A glutamate set beside an arginine, on a helix near the end of the chain, was the landmark of the site considered here. The target was the ribonuclease P protein component from an unclassified Nitrospirota bacterium, and the binder was a 116-residue nanobody. All structures and effects came from computational assessment of the interface, and none from experiment.

Target sequence: MTRRSVVSPRSTRSQHLLRNSAAIRLVFKEGRRVSCPLFTLLYRRNALDHTRVGVVVGKKLGGAVWRNRSKRRFRELARLSLPRLAAGLDLLIVPKRESVTEPGQTLRESWQALLARAKLLALGNTQ

Starting nanobody: EVQLVESGGGLVQAGGSLRLSCAASGSTFSSYLVGWYRQAPGKQRVVVASITSSGMTFYSNSVKGRFTISRDNAKNTVYLQMNSLKPEDTAVYYCWLFASLETAYWGQGTQVTVSS

Residues were numbered sequentially along each chain, without an antibody numbering scheme. Every swap was made in the binder, on the best design so far, called the current lead.

## Round 1

L33Y in CDR1, T52V in CDR2 and L101N in CDR3 were made together. The starting nanobody could not be placed reliably on the target, so the old residues had no assignable partners. The variant ranked worse. Its placement was also uncertain, leaving no contacts to explain the drop.

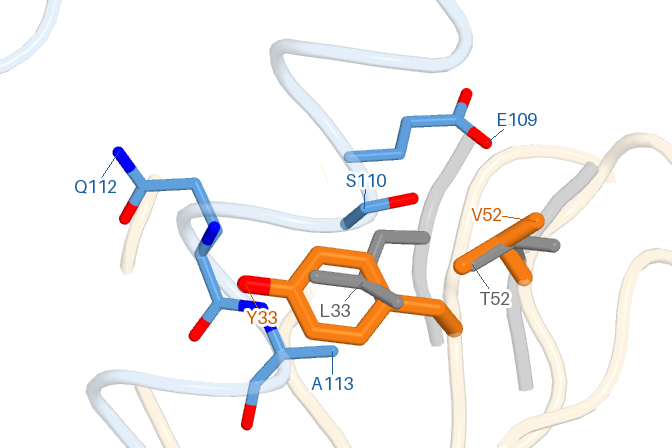
L33Y and T52V near target E109, S110, Q112 and A113, with old side chains in gray, new ones in orange and target residues in blue. The close-ups each come from a single predicted structure, whose polar contacts are dashed; some don't hold up in repeat predictions, and the text doesn't count them.

## Round 2

S100T added a methyl group to a CDR3 serine whose contacts were unknown. The swap was predicted to be tolerated, without benefit. The binding mode stayed unresolved, and the serine was kept.

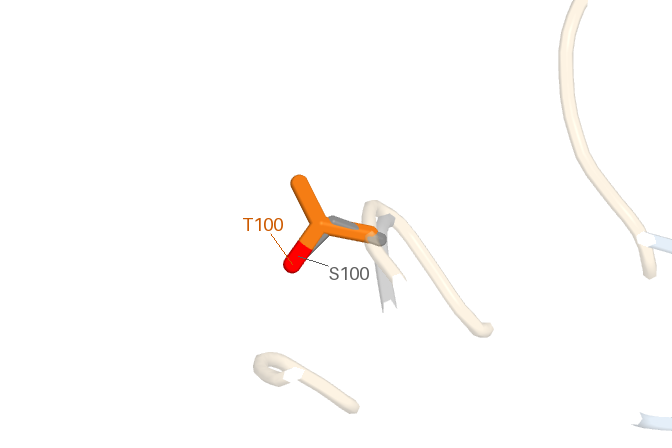
S100T, with no target residue close enough to be drawn.

## Round 3

S100E added an acid to CDR3, while E102D shortened an existing one. Neither old residue had a dependable partner. The calculation disfavored the pair and again gave no trustworthy structure from which to infer a cause.

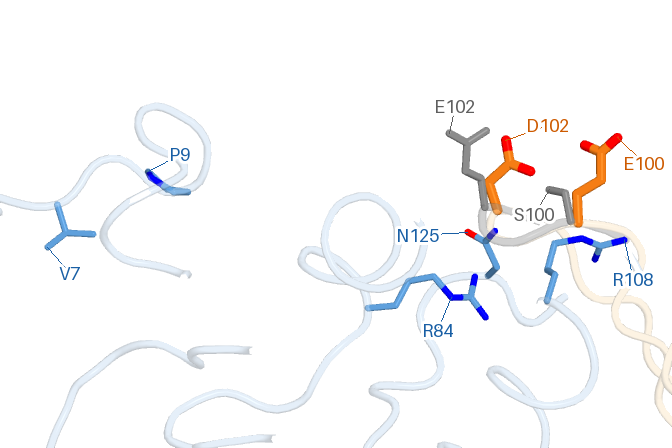
E102D and S100E with target V7, P9, R84, R108 and N125.

## Round 4

T52K and S53G traded two CDR2 hydroxyl side chains, their partners still undefined, for a long positive lysine and a flexible glycine. By the model, this nanobody was less likely to bind. Its position on the target was too doubtful to blame either swap.

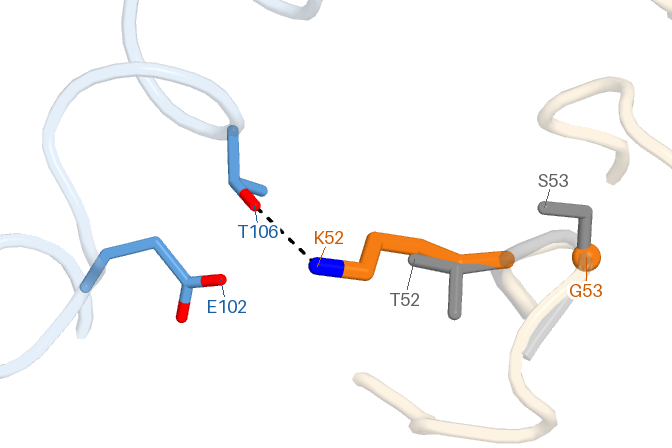
T52K and S53G near target E102 and T106, with the old binder laid onto the new pose.

## Round 5

S31D, S53Y and A104M enlarged a small residue in each CDR, none with established contacts. Together they were predicted to impair binding. No convincing arrangement emerged, so the reason stayed open.

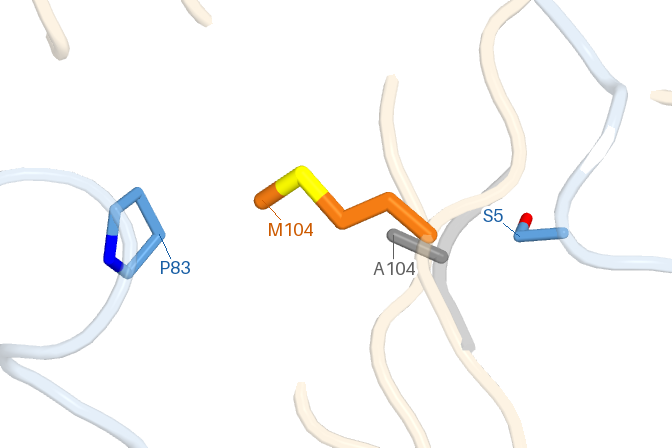
A104M near target S5 and P83, with the old binder laid onto the new pose.

## Round 6

T52A trimmed CDR2, while E102W and Y105P put an indole and a rigid proline into CDR3. What the old residues touched was unknown. The combination ranked worse and could not be placed reliably either, leaving the starting nanobody as the current lead.

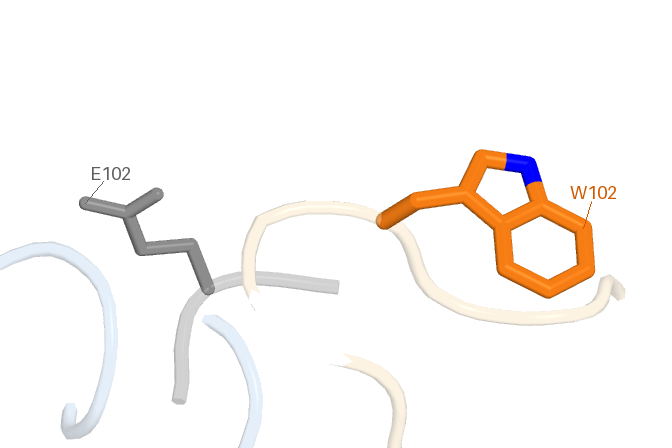
E102W, with the old binder laid onto the new pose and no target residue near enough to draw.

## Round 7

F98W and A104L enlarged two hydrophobic CDR3 residues that had no defined partners. The pair was predicted to be advantageous and was carried forward.

The nanobody now had a credible position. Its W98 lay against target Q112 and L121, and the backbone of L104 hydrogen-bonded to that of target S5. The broader indole may have helped anchor the loop, although the two swaps were not tested apart.

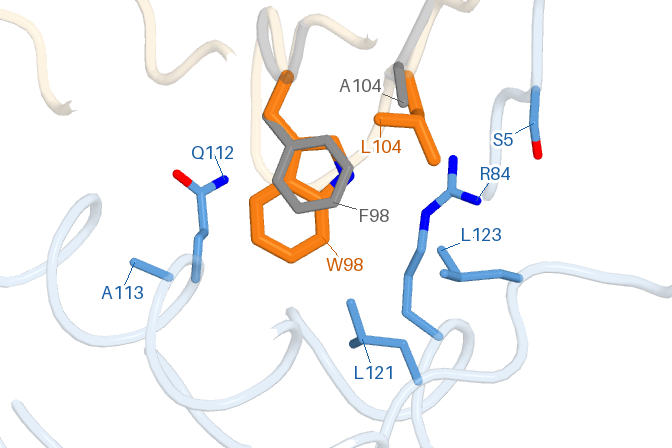
F98W and A104L with target S5, R84, Q112, A113, L121 and L123.

## Round 8

E102T replaced a CDR3 glutamate that rested against target V7 and P9 and made backbone hydrogen bonds with V7 and R84. This single swap was predicted to improve binding and entered the current lead.

T102 kept those hydrogen bonds and the packing against V7, but left P9. Elsewhere, binder L101 reached target L77, while W98 lost target L121. A compact, neutral, beta-branched residue plausibly suited a stretch held largely through its backbone.

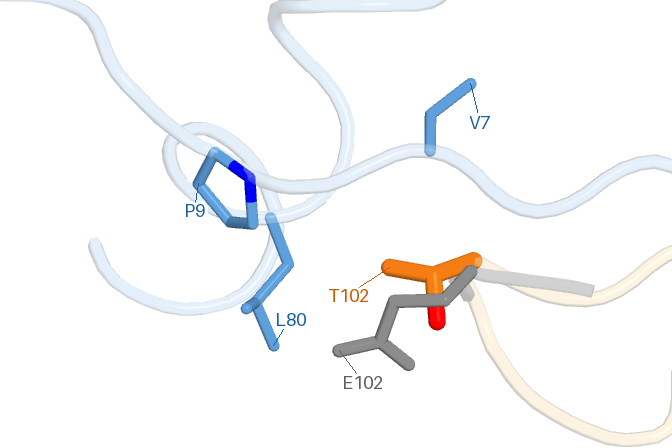
E102T with target V7, P9 and L80.

## Round 9

S53R and F58Y in CDR2 came with L101V and L104F in CDR3. Binder S53 had hydrogen-bonded to target Q105 and E109, and F58 had covered target C36, S110, A113, L114 and R117. L101 had nestled among target L77, L80, R108 and Q112, while L104 paired its backbone with target S5.

The set was predicted to be severely damaging, and the nanobody no longer had a reliable placement. An arginine may have been too long for the close hydrogen bonding of S53, but no swap could be singled out.

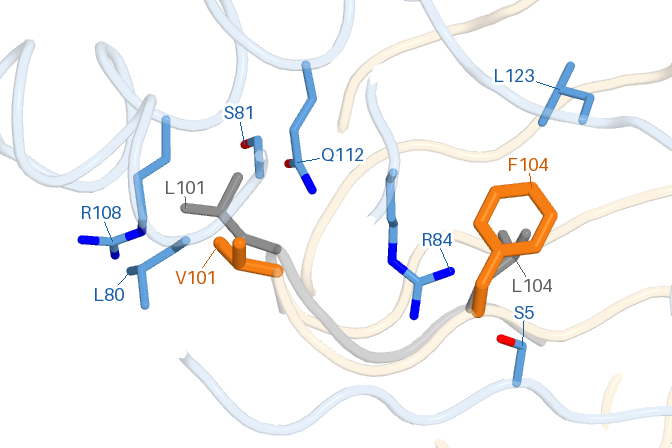
L101V and L104F with target S5, L80, S81, R84, R108, Q112 and L123.

## Round 10

T28I and Y32N in CDR1 were combined with S54R in CDR2 and A99P in CDR3. Binder Y32 and S54 had only grazed target E109, and T28 and A99 had no lasting contacts. The calculation favored the variant, which became the current lead.

N32 hydrogen-bonded to target Q105 and R108, R54 formed a salt bridge with target E102, and the P99 backbone bonded to target R108. I28 stayed unengaged. Backbone hydrogen bonds also appeared from binder L33 to target E109 and from Y59 to target R117, and W96 met target A116. Better polar pairing along the helix probably helped, though the credit belonged to the group.

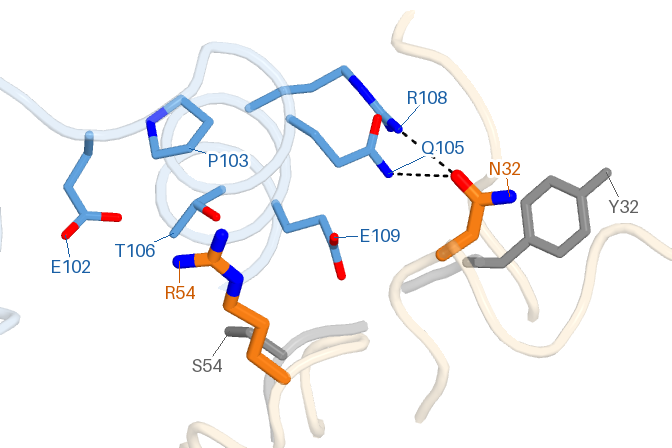
Y32N and S54R with target E102, P103, Q105, T106, R108 and E109.

## Round 11

S50N and T52S altered CDR2, where S50 had brushed target A113 and T52 had leaned on target E109. The result ranked worse and was dropped.

N50 only skimmed target A116, while S52 still touched E109. CDR3 gained packing on target S5, R84 and L123, but binder M56, F58 and Y59 lost their respective contacts with target P37, C36 and R117. A looser seating of CDR2 may have outweighed the gains.

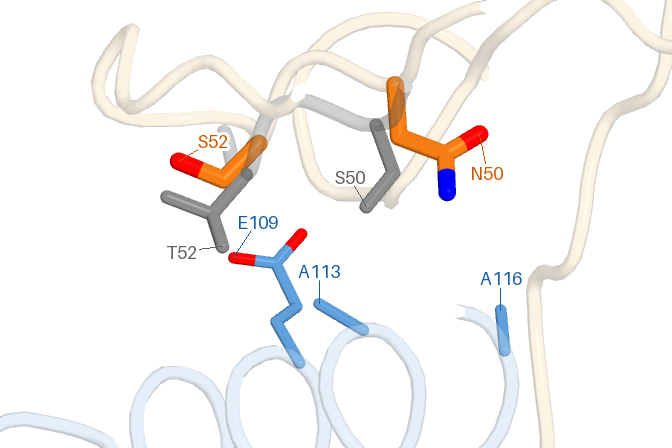
T52S and S50N with target E109, A113 and A116.

## Round 12

S50T in CDR2 accompanied P99G and L104F in CDR3. S50 had lightly touched target A113, while P99 and L104 had made backbone hydrogen bonds to target R108 and S5, respectively. The model found this design more likely to bind, and all three swaps were kept.

The nanobody shifted, with F104 settling against target R84, L121 and L123. G99 had no steady partner, and T50 just reached target A113 and A116. Binder Y37 and W96 joined in on target L123 and L121, and the S31 backbone bonded to R108, while L4 and V47 lost target T2 and A116. An aromatic cluster over the target's leucines was a plausible source of the gain, but L104F was not isolated and had also been in the disfavored set of round 9.

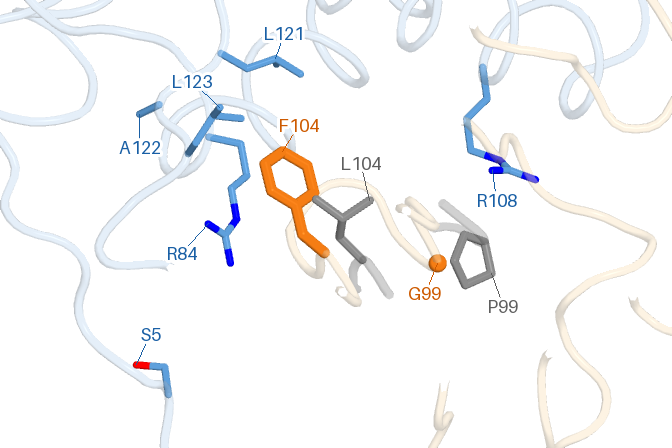
L104F and P99G with target S5, R84, R108, L121, A122 and L123.

## Round 13

F58L and L101G shrank two hydrophobic residues. In CDR2, F58 by now touched only target R117, whereas L101 in CDR3 sat among target L77, L80, R108 and Q112. The pair ranked better and was adopted.

L58 fitted against target A113, L114 and R117, while G101 made no persistent contact. Binder N61 and the Y59 backbone hydrogen-bonded to R117, and V47 regained target A116, although W98 lost target L115. Leucine may have let CDR2 sit closer to the helix. The contacts did not explain why the L101 side chain could be spared.

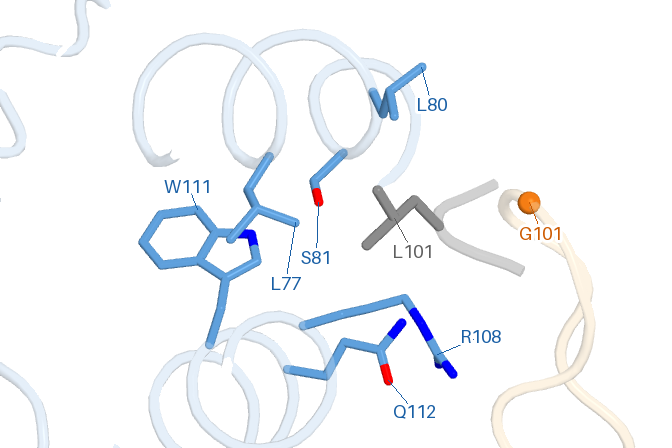
L101G with target L77, L80, S81, R108, W111 and Q112.

## Round 14

T50S and W98F restored two starting residues. T50 in CDR2 had marginal contact with target A113 and A116, and W98 in CDR3 lay on target Q112 and L121. The reversal was predicted to impair binding greatly.

F98 still touched Q112 and L121 and added target L123, while S50 grazed A113. The nanobody moved, however, losing the links from its S31, R45 and N61 to target R108, T126 and R117, and gaining others at target T2 and E109. Together with round 7, this suggested that tryptophan helped set the overall orientation, though T50 may have contributed.

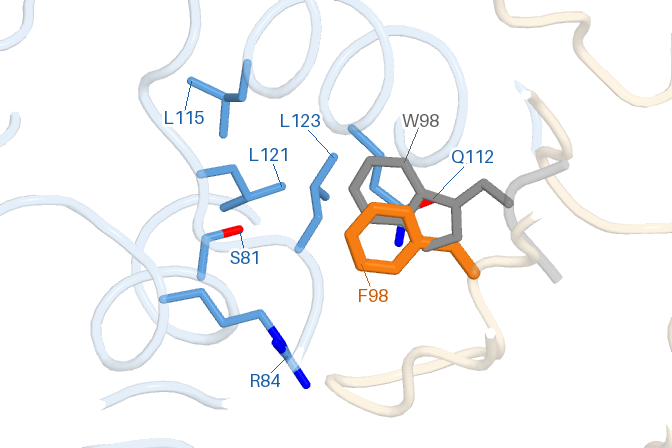
W98F with target S81, R84, Q112, L115, L121 and L123.

## Round 15

R54G removed a CDR2 arginine that now only brushed target T106. The calculation was indifferent, and the current lead stood. G54 had no steady contact, so the arginine, having lost its earlier salt bridge, apparently added little.

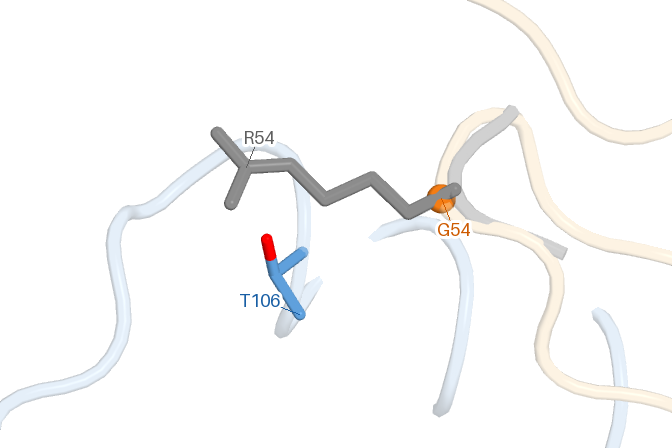
R54G beside target T106.

## Round 16

Y59I changed a CDR2 residue whose backbone hydrogen-bonded to target R117. It was predicted to be tolerated but gave no gain and was not kept. I59 preserved the bond, presumably because it needed no particular side chain. Binder K64 came near the like-charged R117 and R45 lost its packing on target T126, with little net effect.

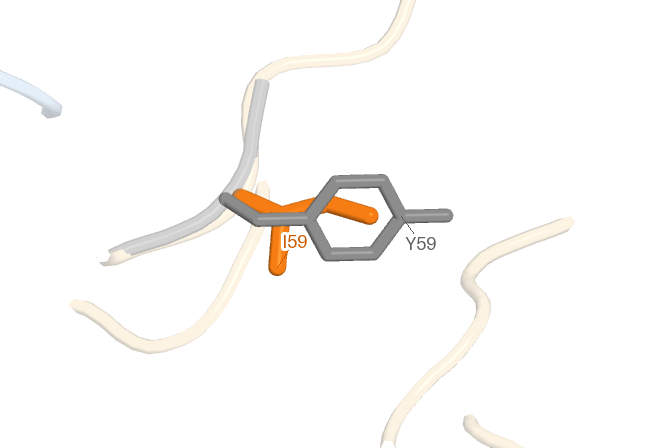
Y59I, with no target residue close enough to be shown.

## The final design and the site's preferences

The round 13 design was the best overall, ranking far better than the start and having a confidently predicted interface. It carried T28I, Y32N, S50T, S54R, F58L, F98W, A99G, L101G, E102T and A104F.

Final nanobody: EVQLVESGGGLVQAGGSLRLSCAASGSIFSSNLVGWYRQAPGKQRVVVATITSRGMTLYSNSVKGRFTISRDNAKNTVYLQMNSLKPEDTAVYYCWLWGSGTTFYWGQGTQVTVSS

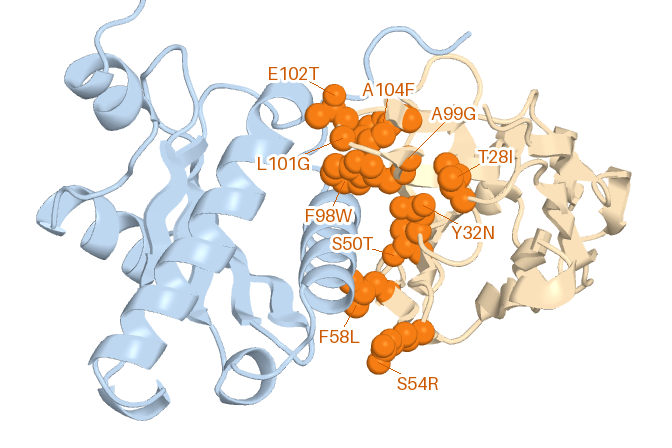
The final complex, with the target in pale blue, the binder in pale orange and side chains that differ from the start as orange spheres.

The predictions favored small polar residues at binder positions 31, 32 and 53, hydrogen-bonding through side chain or backbone to target Q105, R108 and E109, with T52 resting on that glutamate. Further along the helix, they favored medium aliphatic residues, L33 and L58, around target A113, with N61 and the backbone of position 59 holding target R117. Around target L121 and L123 they favored aromatics: W96, W98 and F104, backed by framework Y37 and W106. Threonine was preferred to glutamate at binder position 102, beside target P83 and R84.

Side chains at binder positions 54 and 59 mattered little in the swaps tried, and glycine was accommodated at 99 and 101. The calculation disfavored every design that replaced T52 or S53, as well as the joint reversal of T50 and W98, so these were the changes to avoid, although none was tested alone.